Engineer: A methionine on a target helix lies among the hydrophobic side chains of our 66-residue minibinder. The target is a putative zinc ribbon domain-containing protein from Pseudomonadota.

Target sequence: MRPIMSTQHCPSCGSCGFPMQATADFAGGNPNAAFCSTCADANGALKPFDEVLALNADYLAREQRIEPAAAQAMARALLLASPVWQKQGLHH

Starting binder: SRKVRELKRILERLEREARGDPEARGTAKALIRVLDETGDVEVVKEFMEEYLRDYSEEIQEYLRRQ

Here is the predicted structure of the unmutated complex.
Amino acid sequence: MRPIMSTQHCPSCGSCGFPMQATADFAGGNPNAAFCSTCADANGALKPFDEVLALNADYLAREQRIEPAAAQAMARALLLASPVWQKQGLHH
Amino acid sequence: SRKVRELKRILERLEREARGDPEARGTAKALIRVLDETGDVEVVKEFMEEYLRDYSEEIQEYLRRQ
């Protein structure tokens, strides 16, 4: 039985920072996954950075109705705030 | 920090005032998230200069001071 007092809100994806609210948001549907299903494959392994960037930029452009170039620049800034991408030597 | 709070306040005002311009509103909303996640005032200012420079005198004055 899960504690009903668990107020741990949606954990954030360790790659893009978006909250993982539903089981399907977690990589492979695994509630222990560190990354969301957009950023990682079903085994929980991060996809290549360029693929993750393109997917997150597309989400921002569609959902926030912003210019594609702006969406790509902002998605890149959000991803590079995460240590997992910084450790790969990615900058800017 | 004080710079982060000041910039966030300016962006929140823009988001409210740009009701008739969905692209400007969306851009301001995205920049608030970037500021919250990175804490990087300089990066957000660069984005504002490129994507929001035509908005409100307060934003333009803020950017000129930097």

How do the two meet?

Analyst: That methionine is Met74. Binder Leu31 and Val34 reach it from helix 2, and Phe47 and Tyr51 from helix 3. Binder Arg33 and Glu37 rest against target Leu78, and Arg33 also hydrogen-bonds to the backbone of target Cys16. All structures and effects on binding here are computed, not measured. Each step is made on, and compared with, the best design so far, called the reference.

Engineer: What does Tyr51→Ile do?

Analyst: Predicted affinity falls sharply. The tyrosine lies against target Ala70 and Met74, whereas the isoleucine variant has no reliable bound position. A shorter, branched side chain probably cannot cover the surface that a flat ring does.

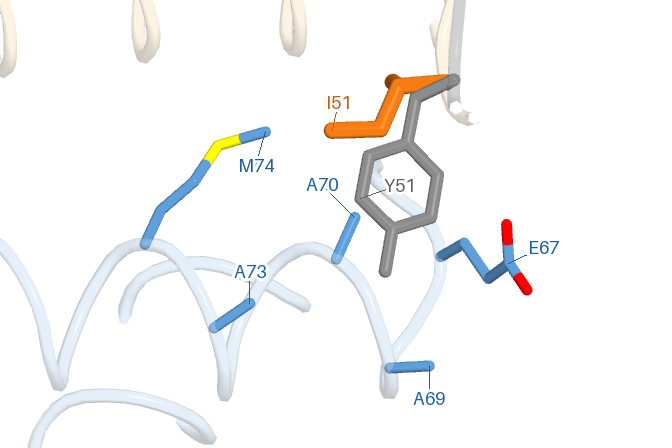
Tyr51→Ile overlaid on the reference pose, with the old side chain gray, the new one orange, and target residues including Ala70, Ala73 and Met74 blue. Only one of the repeated predictions is pictured each time, with dashes for its possible hydrogen bonds; the discussion ignores those that don't recur across predictions.

Engineer: And Leu31→Val, on helix 2?

Analyst: It ranks far worse. Leucine touches target Met74, and with valine the binder's placement becomes uncertain. Both are hydrophobic, so the likely problem is valine's shorter reach.

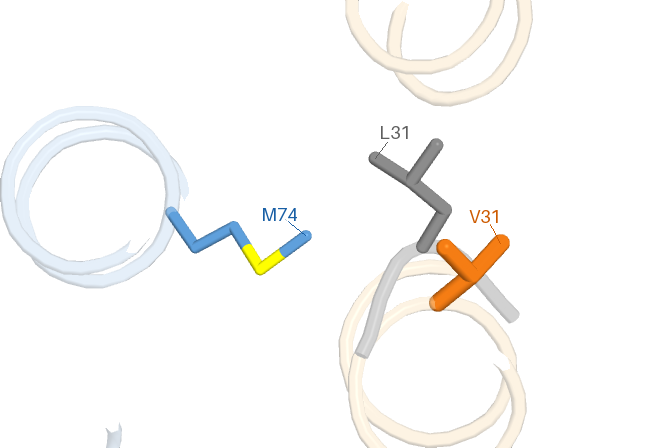
Leu31→Val beside target Met74.

Engineer: What about Gly26→Arg, earlier in that helix?

Analyst: The mutation is computed to be strongly unfavorable. Glycine only grazes target Gln64 and Ile66, and no dependable complex emerges with arginine. There may be too little room for a long side chain.

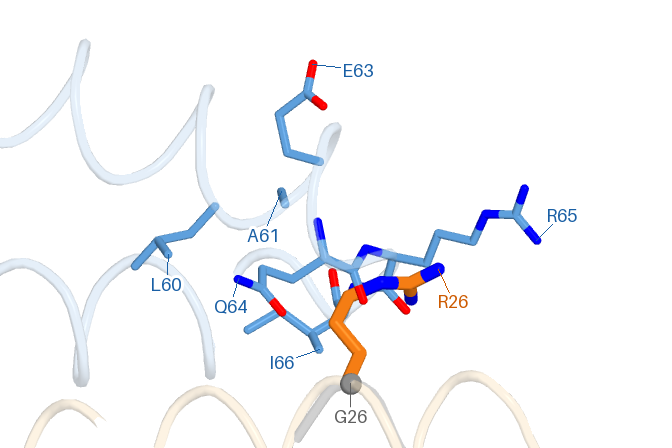
Gly26→Arg superimposed on the reference pose, near target Gln64, Arg65 and Ile66.

Engineer: How does Phe47→Tyr fare on helix 3?

Analyst: It is predicted to diminish binding greatly. Phenylalanine sits against target Ala73, Met74 and Ala77, but the variant cannot be placed with confidence. Tyrosine adds only a hydroxyl, which may be crowded or left without a hydrogen-bond partner on this nonpolar patch.

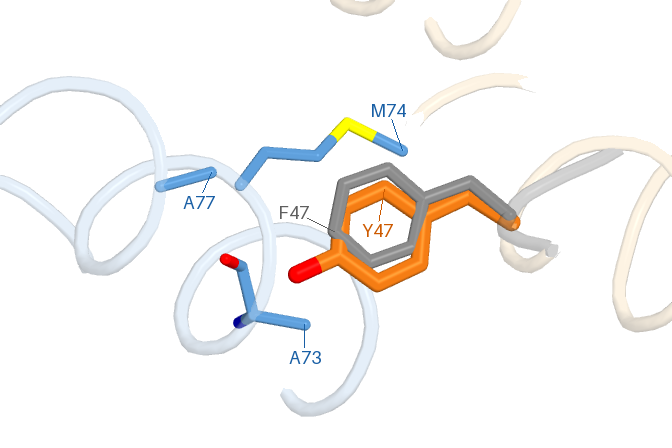
Phe47→Tyr laid onto the reference pose, with target Ala73, Met74 and Ala77.

Engineer: What comes of Ala30→Leu + Val34→Ala + Tyr51→Phe, across both helices?

Analyst: Together they rank far worse. In the reference, Ala30 skims target Gln64, Ile66 and Met74, Val34 meets Met74 and Leu78, and Tyr51 covers Ala70 and Met74. The variant has no trustworthy pose. Leucine could crowd the interface, or alanine could leave a gap, but this step cannot separate the three mutations.

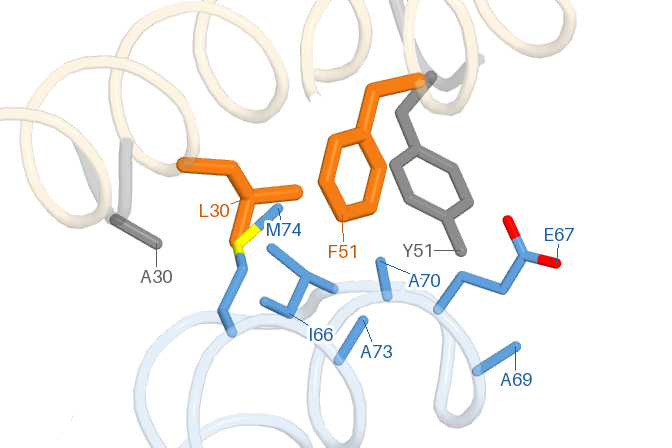
Tyr51→Phe and Ala30→Leu overlaid on the reference pose, near target Ile66, Ala70 and Met74.

Engineer: And Ala30→Thr alone?

Analyst: Predicted affinity rises substantially, and this becomes the reference. Where alanine hardly reached the target, threonine nestles against its Leu60, Ile66 and Met74. A small branched side chain appears to fill the space between those hydrophobic residues. Nothing in the contacts shows a particular role for the hydroxyl.

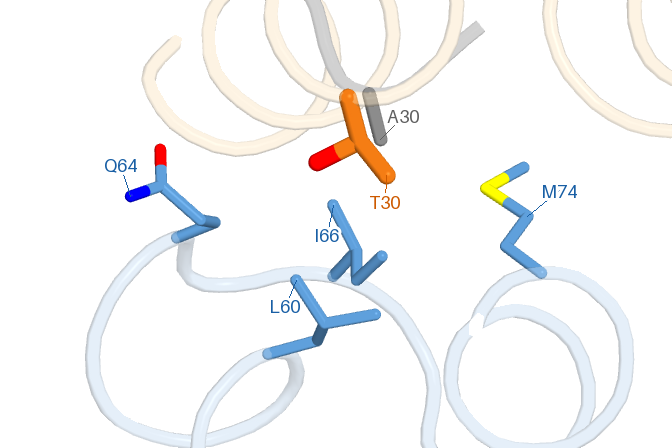
Ala30→Thr among target Leu60, Gln64, Ile66 and Met74.

Engineer: With Thr30 in place, what does Phe47→Leu do?

Analyst: The ranking is about the same, so Phe47 stays. Leucine only brushes target Ala73 and Met74 and loses Ala77. Meanwhile binder Tyr51 picks up target Ala69 and Ala73, and Thr30 loses target Ile66. These shifts may balance out. Since leucine is tolerated and tyrosine was not, albeit in an earlier background, nonpolar character seems to matter more here than a ring.

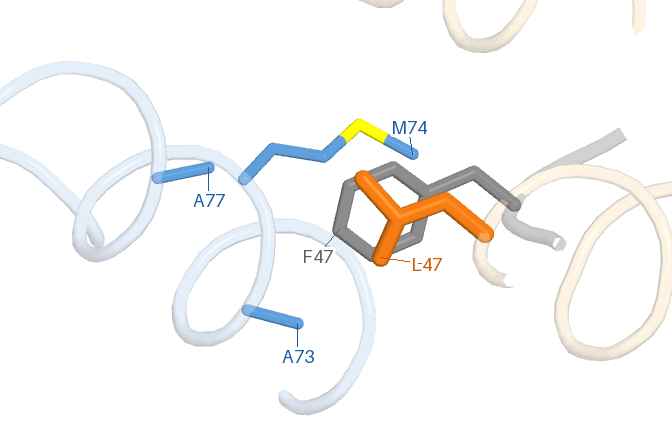
Phe47→Leu facing target Ala73, Met74 and Ala77.

Engineer: What about Glu37→Val, late in helix 2?

Analyst: It is computed to be neutral and is not kept. Either side chain leans on target Leu78, suggesting that this contact needs some carbon surface but no charge.

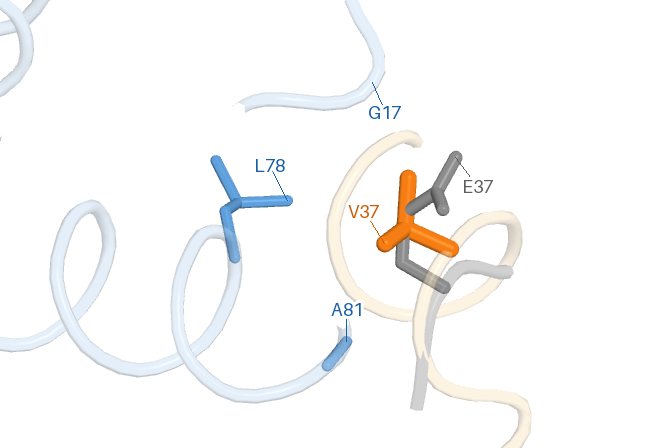
Glu37→Val with target Gly17, Leu78 and Ala81.

Engineer: How does Pro22→Lys + Glu23→Arg + Gly26→Leu do, at that helix's other end?

Analyst: The combination is predicted to diminish binding severely. Beforehand, Pro22 lightly touches target Gln64 and Arg65, Glu23 sits near the like-charged target Glu67, and Gly26 skims Gln64 and Ile66. Afterward, the bound arrangement is unresolved. Bulk at position 26 would fit the earlier arginine result, though the other mutations may contribute.

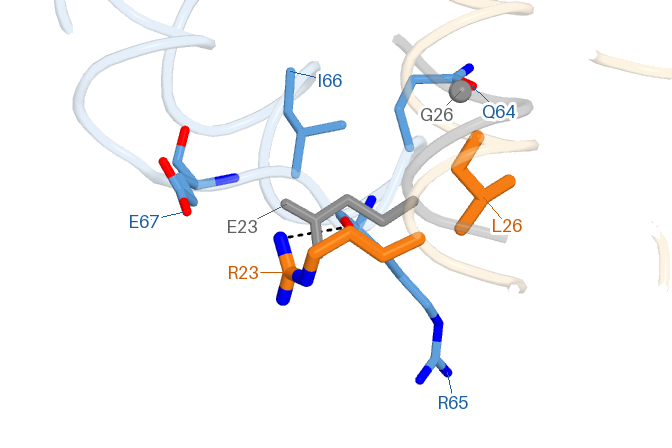
Glu23→Arg and Gly26→Leu beside target Gln64, Arg65, Ile66 and Glu67.

Engineer: And Thr38→Ile, also on helix 2?

Analyst: That ranks far worse. Threonine makes glancing contact with target Ala77 and Ala81, and isoleucine leaves no convincing complex. The extra bulk may not fit against the target helix, but these contacts do not establish a cause.

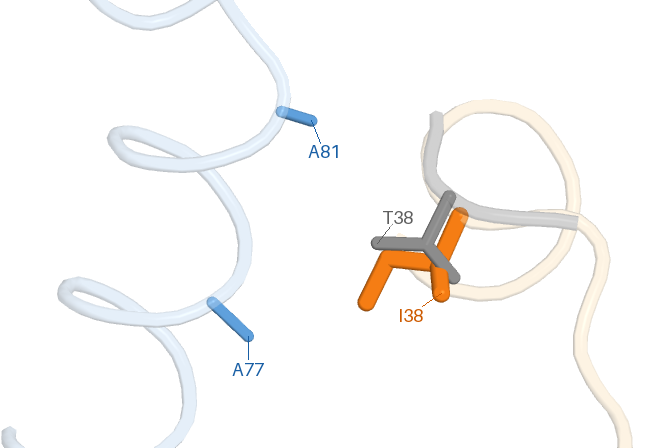
Thr38→Ile opposite target Ala77 and Ala81.

Engineer: What does Tyr51→Phe do by itself?

Analyst: Predicted affinity holds steady, and the reference keeps tyrosine. The ring's contacts shift from target Ala70 and Met74 to Ala69, Ala70 and Ala73, while binder Val34 regains contact with Met74. Set beside the isoleucine result, this suggests that the ring matters and its hydroxyl is dispensable.

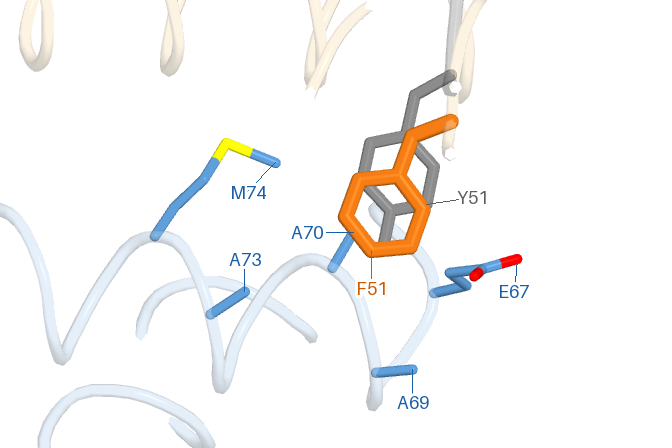
Tyr51→Phe near target Ala69, Ala70, Ala73 and Met74.

Engineer: How about Lys29→Ser, in helix 2?

Analyst: It ranks level with the reference and is not carried forward. Both residues merely graze target Gln64, so lysine's length and charge seem to add little.

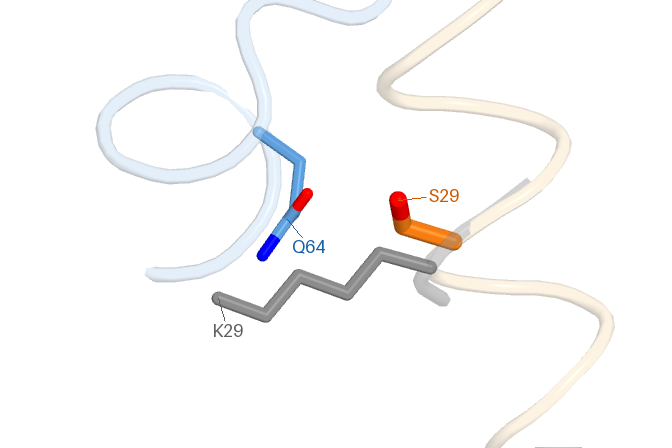
Lys29→Ser next to target Gln64.

Engineer: What happens with Ile10→Phe, on helix 1?

Analyst: It is predicted to boost binding, giving a new reference. Neither residue keeps contact with the target, but binder Val34 regains target Met74 and Tyr51 adds target Ala69. The larger side chain may adjust the binder's own packing and thereby the helices facing the target, although that is an inference.

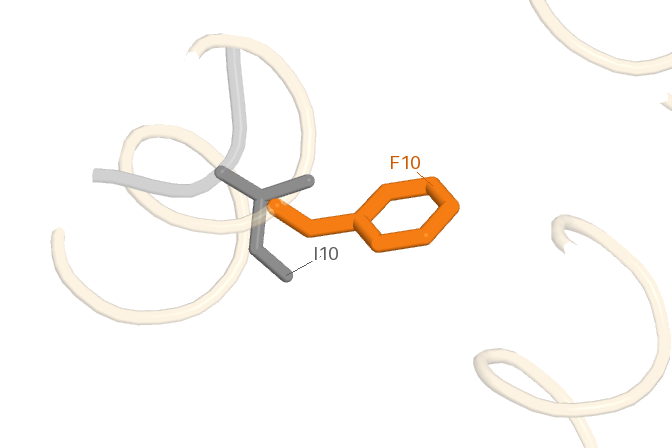
Ile10→Phe, with no target residue near enough to draw.

Engineer: And the binder's Gln60→Glu, on helix 4?

Analyst: The computed effect is negligible, so glutamine remains. Neither side chain has a lasting contact with the target, which plausibly explains why the added charge makes no difference.

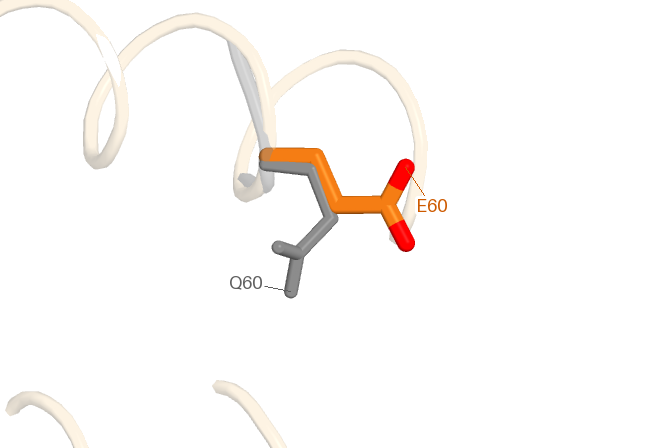
Binder Gln60→Glu, with no target residue within drawing range.

Engineer: What is the outcome of Arg33→Met + Glu37→Ile + Phe47→Leu?

Analyst: The set is computed to be favorable, and all three enter the reference. Before this step, Arg33 hydrogen-bonds to the backbone of target Gly17 and touches Phe18 and Leu78. Methionine gives those up and lies against target Gln64. Ile37 keeps glutamate's contact with Leu78 and adds Gly17 and Phe18, covering the patch that arginine leaves. Leu47 retains target Ala73 but not Met74 or Ala77.

Elsewhere, binder Thr38 settles against target Leu78 and Ala81, and Glu23 against target Glu67. Better hydrophobic coverage around Phe18 and Leu78 is a plausible explanation, but no single mutation can take the credit.

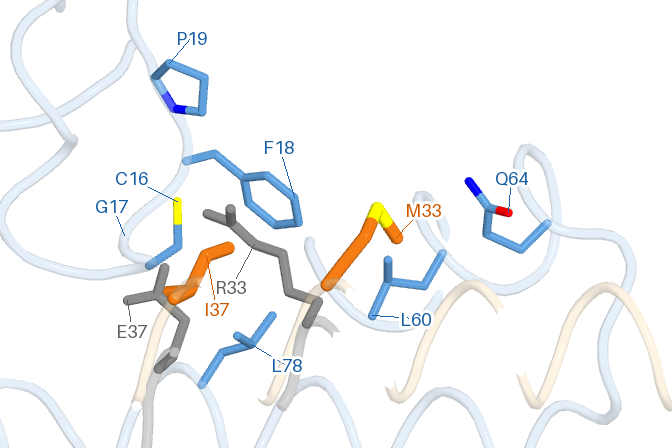
Arg33→Met and Glu37→Ile with target residues including Gly17, Phe18, Gln64 and Leu78.

Engineer: What does Glu23→Arg do on its own?

Analyst: Predicted affinity is essentially unchanged, so Glu23 stays. Arginine keeps the contact with target Glu67 and replaces a like-charge pairing with a salt bridge. Water may screen these charges enough that neither arrangement counts for much.

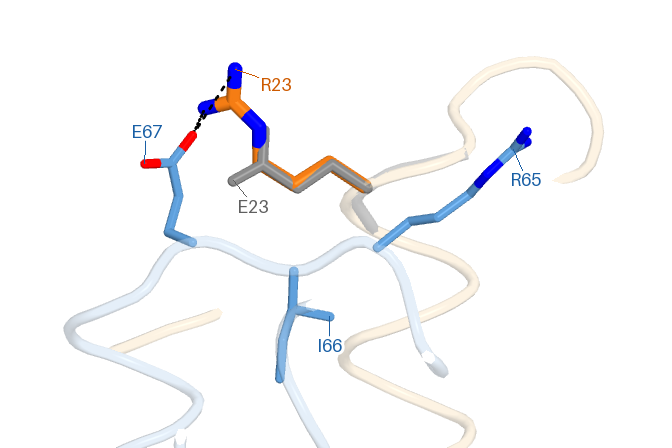
Glu23→Arg alongside target Arg65, Ile66 and Glu67.

Engineer: And Glu23→Asn?

Analyst: It ranks about the same and is not adopted. Asparagine removes the negative charge near target Glu67 and only skims that residue, Arg65 and Ile66. Negative, positive and neutral side chains thus fare alike here.

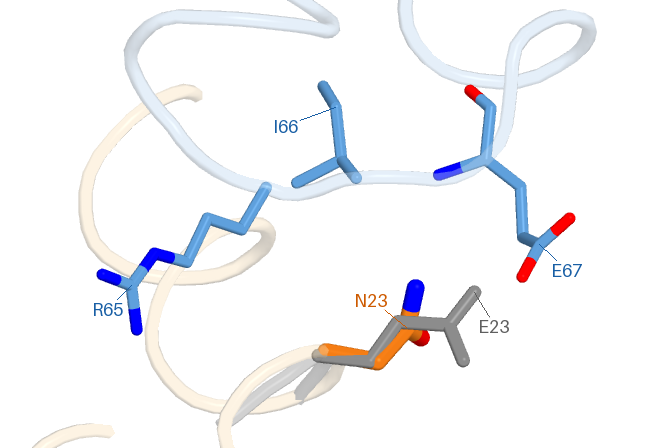
Glu23→Asn near target Arg65, Ile66 and Glu67.

Engineer: How does Val34→Phe fare, on helix 2?

Analyst: Predicted affinity falls steeply. Valine touches target Met74 and Leu78, whereas phenylalanine meets Ala77 and Leu78. Its neighbors lose contacts too: Thr30 with target Ile66, Met33 with Gln64, and Thr38 with Leu78. The large ring probably props helix 2 away from the target.

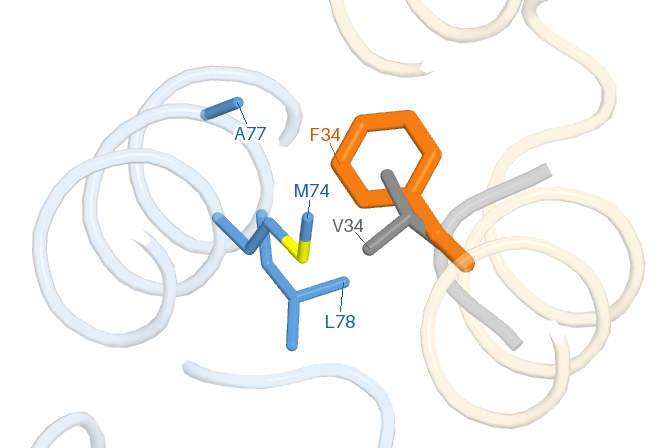
Val34→Phe with target Met74, Ala77 and Leu78.

Engineer: Which design ranks best overall?

Analyst: The one carrying Ile10→Phe + Ala30→Thr + Arg33→Met + Glu37→Ile + Phe47→Leu. It ranks far better than the start, and its interface is predicted with confidence.

Its sequence is: SRKVRELKRFLERLEREARGDPEARGTAKTLIMVLDITGDVEVVKELMEEYLRDYSEEIQEYLRRQ

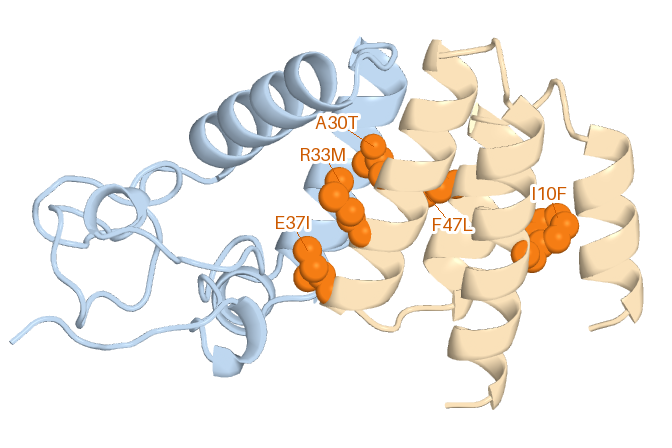
The whole final complex, with the target pale blue, the binder pale orange, and side chains that differ from the start as orange spheres.

Engineer: So what does this target want from a binder?

Analyst: The predictions favor a closely fitted, mostly nonpolar surface around target Met74 and Leu78. On binder helix 2, that means threonine at position 30 to reach target Leu60, Ile66 and Met74, leucine's length at 31, a compact valine at 34, and threonine at 38. On helix 3, they favor a nonpolar side chain at 47, either leucine or phenylalanine, and an aromatic ring at 51 over the target's alanine-rich surface. Met33 and Ile37 are favored as a set with Leu47, and Phe10 seems to help indirectly.

They argue against shortening Leu31, replacing the ring at 51 with isoleucine, or putting tyrosine at 47. Added bulk at 26, 34 or 38 is also disfavored, even when hydrophobic. Changes of charge at binder positions 23, 29 and 60 do little, so predicted binding appears to depend mainly on side chains of the fitting size and shape.